# Refining a minibinder against shikimate kinase

The surface this binder covers on a Bacillaceae shikimate kinase combines glycine-rich loops with flanking helices that carry both charged and hydrophobic side chains. The 70-residue minibinder meets it mainly with its first and third helices. Nothing here is tested at the bench: every structure and every effect on binding is a model's prediction.

Target sequence: MESIILIGFMGAGKSSVGKALSTELNIQFLDTDHIIERETNLSIPQIFELYGEGHFRKLEADVLKKVISQDQVISTGGGIVELEMNRQFLAQHSHTIFLKTNLQTIFKRLETDQSRPLWNQSYVKRLELFNKRQMYYEEAANIVVQTDYLSIENTVNKILSQLKL

Starting binder: DEAFDYYDDYDDRIADEAIEIALEQGEEPSEEYLSEKLAESGYSPAERRYLFAIMLMIARYWMEAERAAQ

Each trial changes the best design so far and is compared with it.

## Trial 1: F4I+L23M

Binder Phe4, in the N-terminal loop, has no stable partner, while Leu23, in helix 1, rests on the target's Ile152. Binding with F4I+L23M is predicted to worsen, so both are dropped. Ile4 reaches target Arg126, but Met23 only grazes Ile152, and binder Asp11 loses its salt bridge to Arg126. Either loss may contribute.

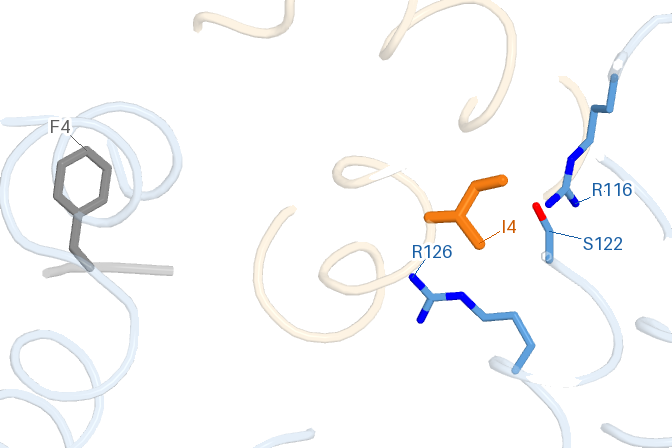
F4I near target Arg116, Ser122 and Arg126, with the old binder overlaid on the new pose, the old side chain gray, the new one orange and target residues blue. In every panel, a dashed line is a polar contact in that particular model; the discussion ignores those that don't recur across predictions.

## Trial 2: Y6M

Tyr6, also in the binder's N-terminal loop, just brushes target Phe48. There is reason to expect that Y6M strengthens binding, and it is carried forward. Met6 settles against the target's Pro45 and Phe48. A flexible hydrophobic chain probably fits more easily than a rigid ring, although later models place it elsewhere.

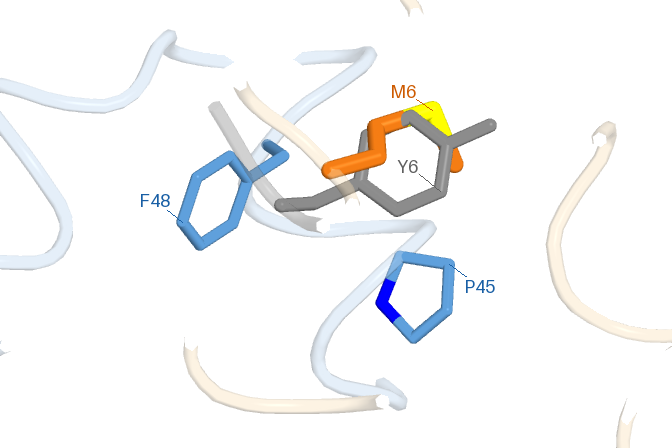
Y6M beside target Pro45 and Phe48.

## Trial 3: M6I+R49M

Binder Met6 lies on the target's Pro45 and Phe48, and Arg49, in helix 3, skims target Trp119. The computed call for M6I+R49M is essentially no change, so neither is kept. Ile6 moves to target Arg126 and Leu129, while Met49 remains peripheral. The loop seems to have alternative resting places.

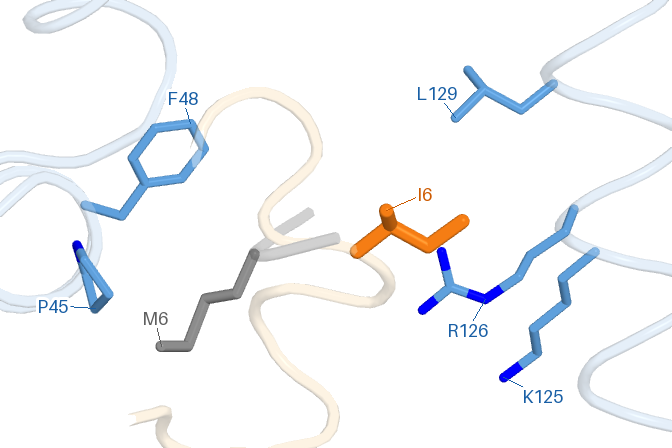
M6I with target Pro45, Phe48, Arg126 and Leu129.

## Trial 4: D5I+D12Q

The binder's loop residue Asp5 sits near the like-charged target Glu53. Asp12, in helix 1, forms a salt bridge with target Lys14 and a hydrogen bond to the Gly78 backbone. The D5I+D12Q interaction is predicted to lose much of its strength, and the pair is discarded. Ile5 finds no lasting partner. Gln12 hydrogen-bonds to both of Asp12's polar partners but cannot balance the lysine's charge, the likeliest cost.

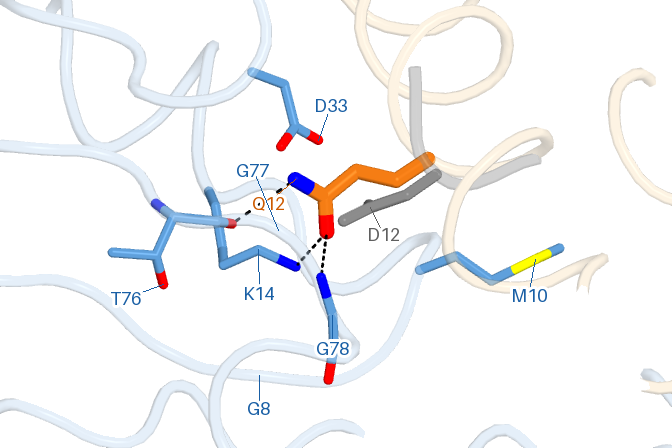
D12Q among target Met10, Lys14, Thr76, Gly77 and Gly78.

## Trial 5: F4W+D9L

Binder Phe4 now lies against the target's Lys125, Arg126 and Leu129. Asp9, in helix 1, pairs with target Arg57 and hydrogen-bonds to the Gly79 backbone. With F4W+D9L, the modelled binder binds far more weakly, so neither stays. Trp4 touches target Gln121 and Lys125, and Leu9 touches Ile44 and Phe48. Leucine can make neither of the aspartate's polar bonds, which may outweigh relieving its repulsion with target Asp33 and Glu60.

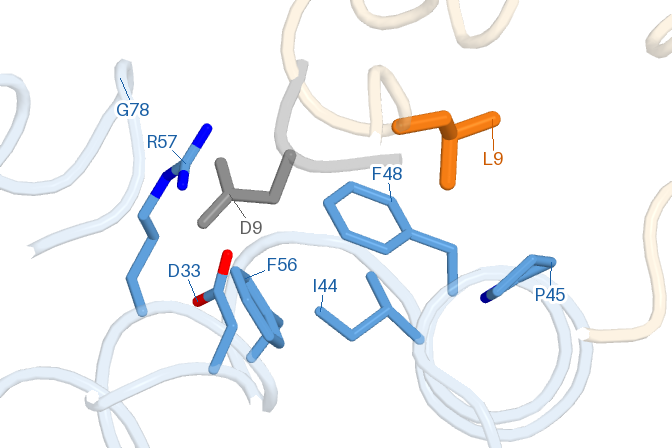
D9L among target Asp33, Ile44, Phe48, Phe56 and Arg57.

## Trial 6: L51R

Leu51, in binder helix 3, leans on target Arg126. If L51R is applied, binding is expected to go down, so leucine stays. Arg51 puts a positive charge beside that arginine, probably replacing useful packing with repulsion.

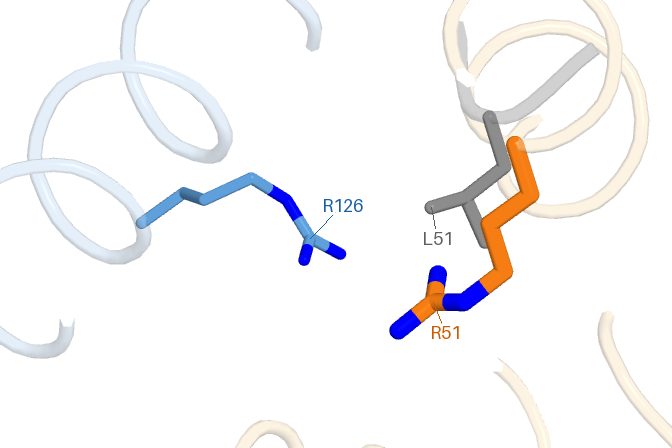
L51R beside target Arg126.

## Trial 7: I19L

Ile19, in binder helix 1, fits against target Gly11. Predicted binding with I19L worsens sharply, and the change is dropped. Leu19 only grazes target Gly13 and Ser16, and binder Trp62 loses contact with the target's Ala12 and Gly13. The two side chains are isomers, so branching appears to matter where the binder meets bare backbone.

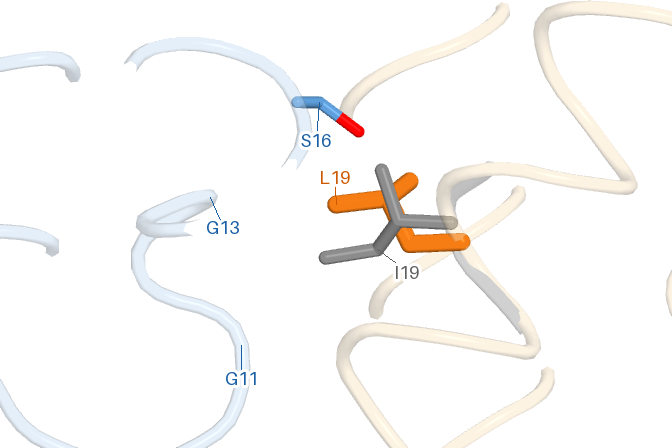
I19L near target Gly11, Gly13 and Ser16.

## Trial 8: Y50F+Y61H

Both tyrosines are in binder helix 3. Tyr50 contacts the target's Leu110, Trp119, Ser122, Tyr123 and Arg126, while Tyr61 touches Thr101 and hydrogen-bonds to the Tyr149 backbone. We can expect Y50F+Y61H to make binding stronger, and both are carried forward. Phe50 keeps most of its neighbors, and His61 meets target Ile106 and hydrogen-bonds to Asp148. Shedding a hydroxyl among aromatic residues could help, as could the new bond, but the trial cannot separate them.

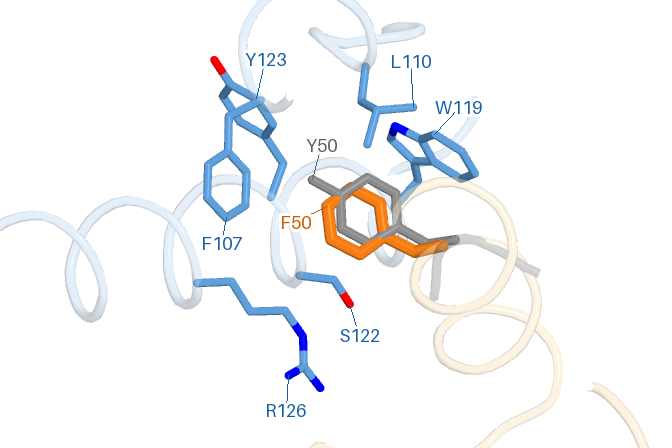
Y50F among target Leu110, Trp119, Ser122, Tyr123 and Arg126.

## Trial 9: E2Q+D5Y

In the binder's N-terminal loop, Glu2 brushes target Gln121 and Asp5 brushes Arg126. The computed verdict on E2Q+D5Y is little change, so neither is adopted. Gln2 has no regular partner, while Tyr5 lies on target Phe48 and hydrogen-bonds to its backbone. Contacts from a mobile loop may be worth little.

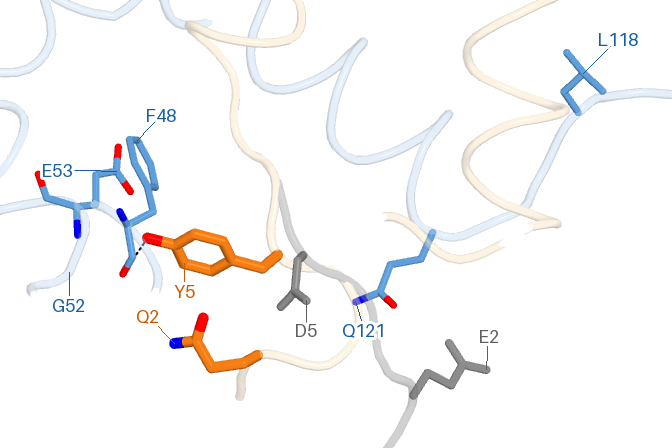
E2Q+D5Y near target Phe48, Gly52, Glu53 and Gln121.

## Trial 10: F4P+A65F

Binder Phe4 here touches the target's Ser122 and Lys125, and Ala65, in helix 3, touches Tyr149 and Leu150. The F4P+A65F interaction is modelled as keeping about the same strength, and the pair is set aside. Pro4 meets target Phe48, and Phe65 spreads over Thr101 and Thr147 to Tyr149. Binder His61 loses its hydrogen bond to target Asp148, perhaps offsetting the added packing.

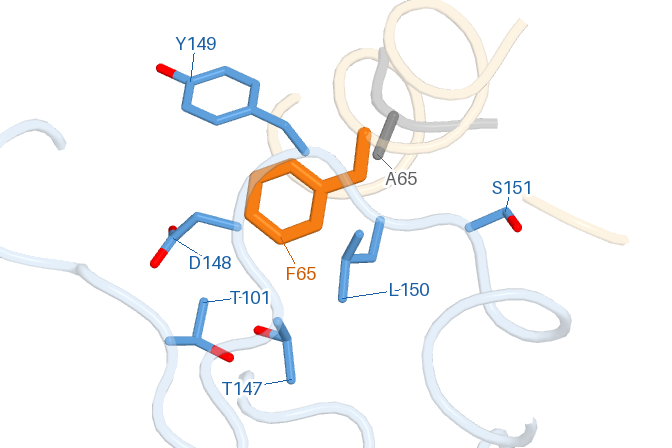
A65F beside target Thr101, Thr147, Asp148, Tyr149 and Leu150.

## Trial 11: D8M+E20Y

In binder helix 1, Asp8 forms salt bridges with the target's Arg57 and Arg133, while Glu20 pairs with Lys19 and hydrogen-bonds to Ser15. With D8M+E20Y, the binder is predicted to bind much more weakly, so both acids stay. Met8 reaches target Phe107, and Tyr20 makes no consistent contact. Lost charge pairing is the probable cause, though each position's share is unknown.

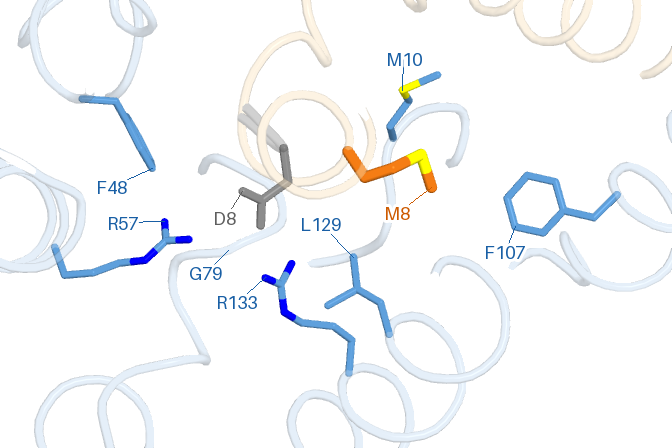
D8M among target Arg57, Phe107 and Arg133.

## Trial 12: Y10L+E47Q

Tyr10, in binder helix 1, covers the target's Ile44 and Pro45, while Glu47, in helix 3, skims Ser122. If Y10L+E47Q is applied, computed binding falls steeply, and the pair is discarded. Gln47 remains marginal, but Leu10 hardly reaches Pro45, and binder Tyr7 loses its hold on target Phe48 and Glu49. That suggests the ring at position 10 supports this edge of the interface.

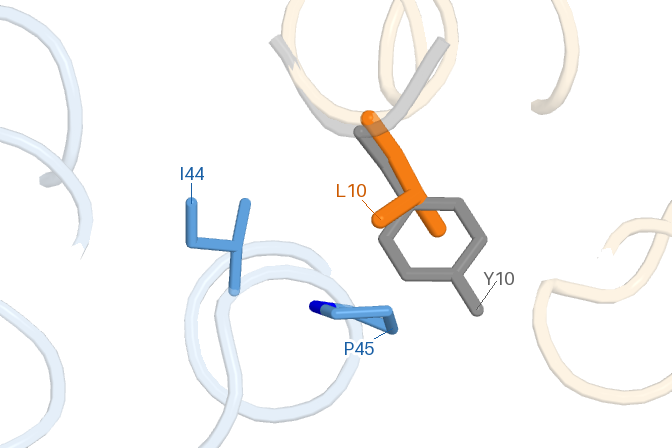
Y10L beside target Ile44 and Pro45.

## Trial 13: R49E

Arg49, in binder helix 3, sits near the like-charged target Arg116. Predicted binding with R49E holds roughly steady, so the change is not kept. Glu49 turns the repulsion into a salt bridge, but water may screen charges at this peripheral position, where methionine also seemed to matter little.

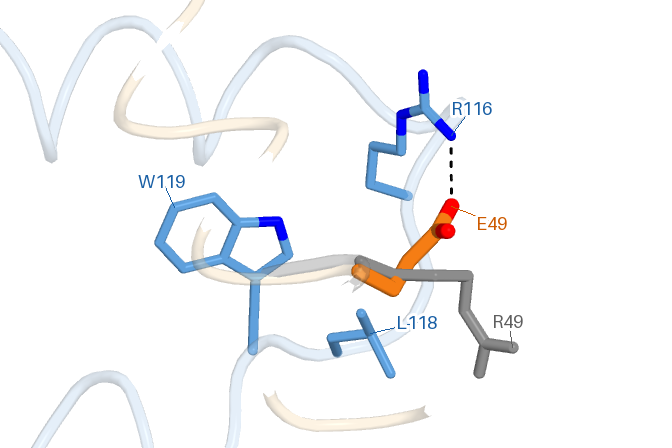
R49E near target Arg116, Leu118 and Trp119.

## Trial 14: R13Q+A46Y

Arg13, in binder helix 1, hydrogen-bonds to target His34 and forms a salt bridge with Glu37. Ala46, in helix 3, touches target Leu118. There are grounds to expect stronger binding from R13Q+A46Y, and both are carried forward. Gln13 hydrogen-bonds to the target's His34 and Glu37 and rests on Ile44, while Tyr46 has no stable target contact. The shorter amide may fit more snugly, but the contacts do not settle which change helps.

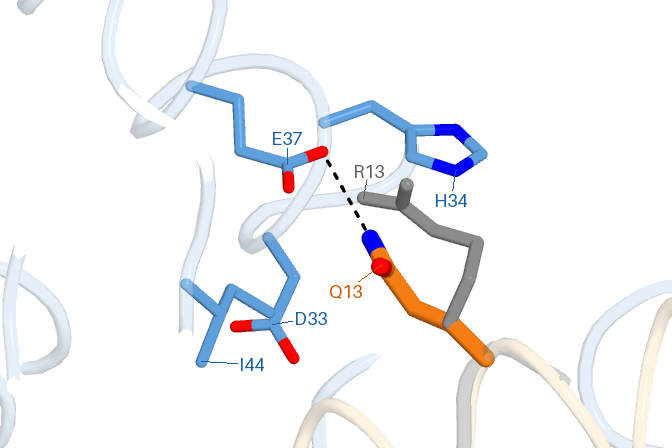
R13Q among target Asp33, His34, Glu37 and Ile44.

## Trial 15: W62S+A65Y

Trp62, in binder helix 3, hydrogen-bonds to the target's Gly11 backbone and contacts Ala12, Gly13, Thr147 and Ile152. Binder Ala65 touches target Tyr149 and Leu150. The predicted call for W62S+A65Y is a large loss, so neither is kept. The model cannot place this binder reliably, leaving its contacts unknown. Since an aromatic ring at position 65 was tolerated earlier, removing the tryptophan is the more plausible cause.

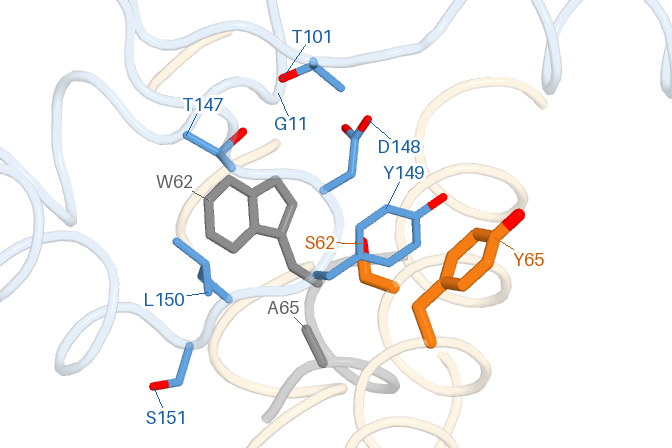
W62S+A65Y with target Gly11, Thr147, Tyr149 and Leu150.

## Trial 16: D5Y

The binder's loop residue Asp5 now forms a salt bridge with target Lys125. The D5Y interaction is expected to keep about the same strength, so aspartate stays. Tyr5 finds no lasting partner this time, suggesting that the salt bridge contributes little.

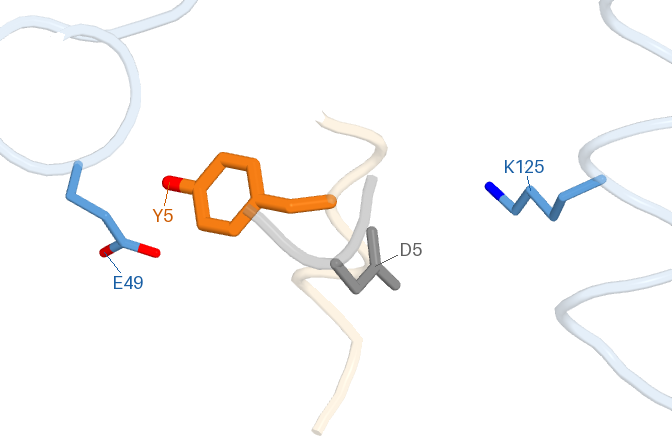
D5Y near target Glu49 and Lys125.

## Trial 17: M57L

Met57, in binder helix 3, nestles against the target's Ile106, Arg109 and Leu110. With M57L, the modelled binder binds about as strongly, and methionine is retained. Leu57 touches the same residues, so either medium-sized hydrophobic chain seems to serve.

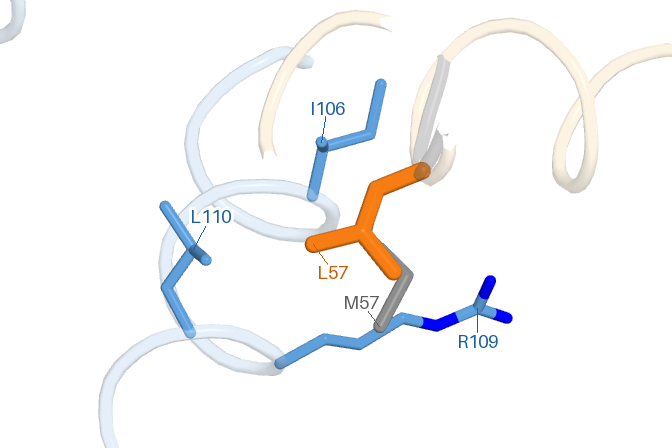
M57L against target Ile106, Arg109 and Leu110.

## The resulting design

The best design overall comes from trial 14 and carries Y6M+R13Q+A46Y+Y50F+Y61H. It is predicted to bind far better than the starting binder, and its interface is modelled with confidence.

Final binder: DEAFDMYDDYDDQIADEAIEIALEQGEEPSEEYLSEKLAESGYSPYERRFLFAIMLMIARHWMEAERAAQ

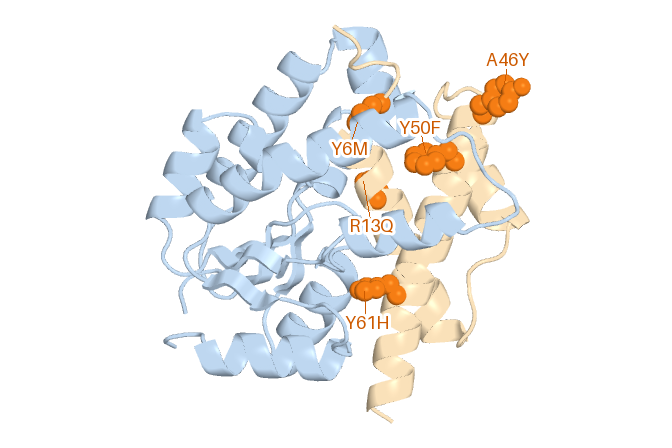
The final complex, with the target pale blue, the binder pale orange and side chains that differ from the start as orange spheres.

## What this target wants

The predictions favor acidic side chains along binder helix 1: Asp8 and Asp9 facing the target's Arg57, Asp12 facing Lys14, and Glu20 facing Lys19. Every trial that removed one of these charges fared much worse, though each included another change.

They also favor close-fitting hydrophobic residues: Ile19 and Trp62 against the target's Gly11 loop, an aromatic ring at position 10 over target Ile44 and Pro45, and leucine at 51 against target Arg126. Methionine improves on tyrosine at position 6, and position 57 accepts methionine or leucine. Phe50 with His61, and Gln13 with Tyr46, are supported only as pairs.

The predictions argue against neutralizing the helix 1 acids, shrinking the rings at 10 and 62, altering the branching at 19, or putting a positive charge at 51. Extra contacts from binder positions 5 and 49 offer little expected gain.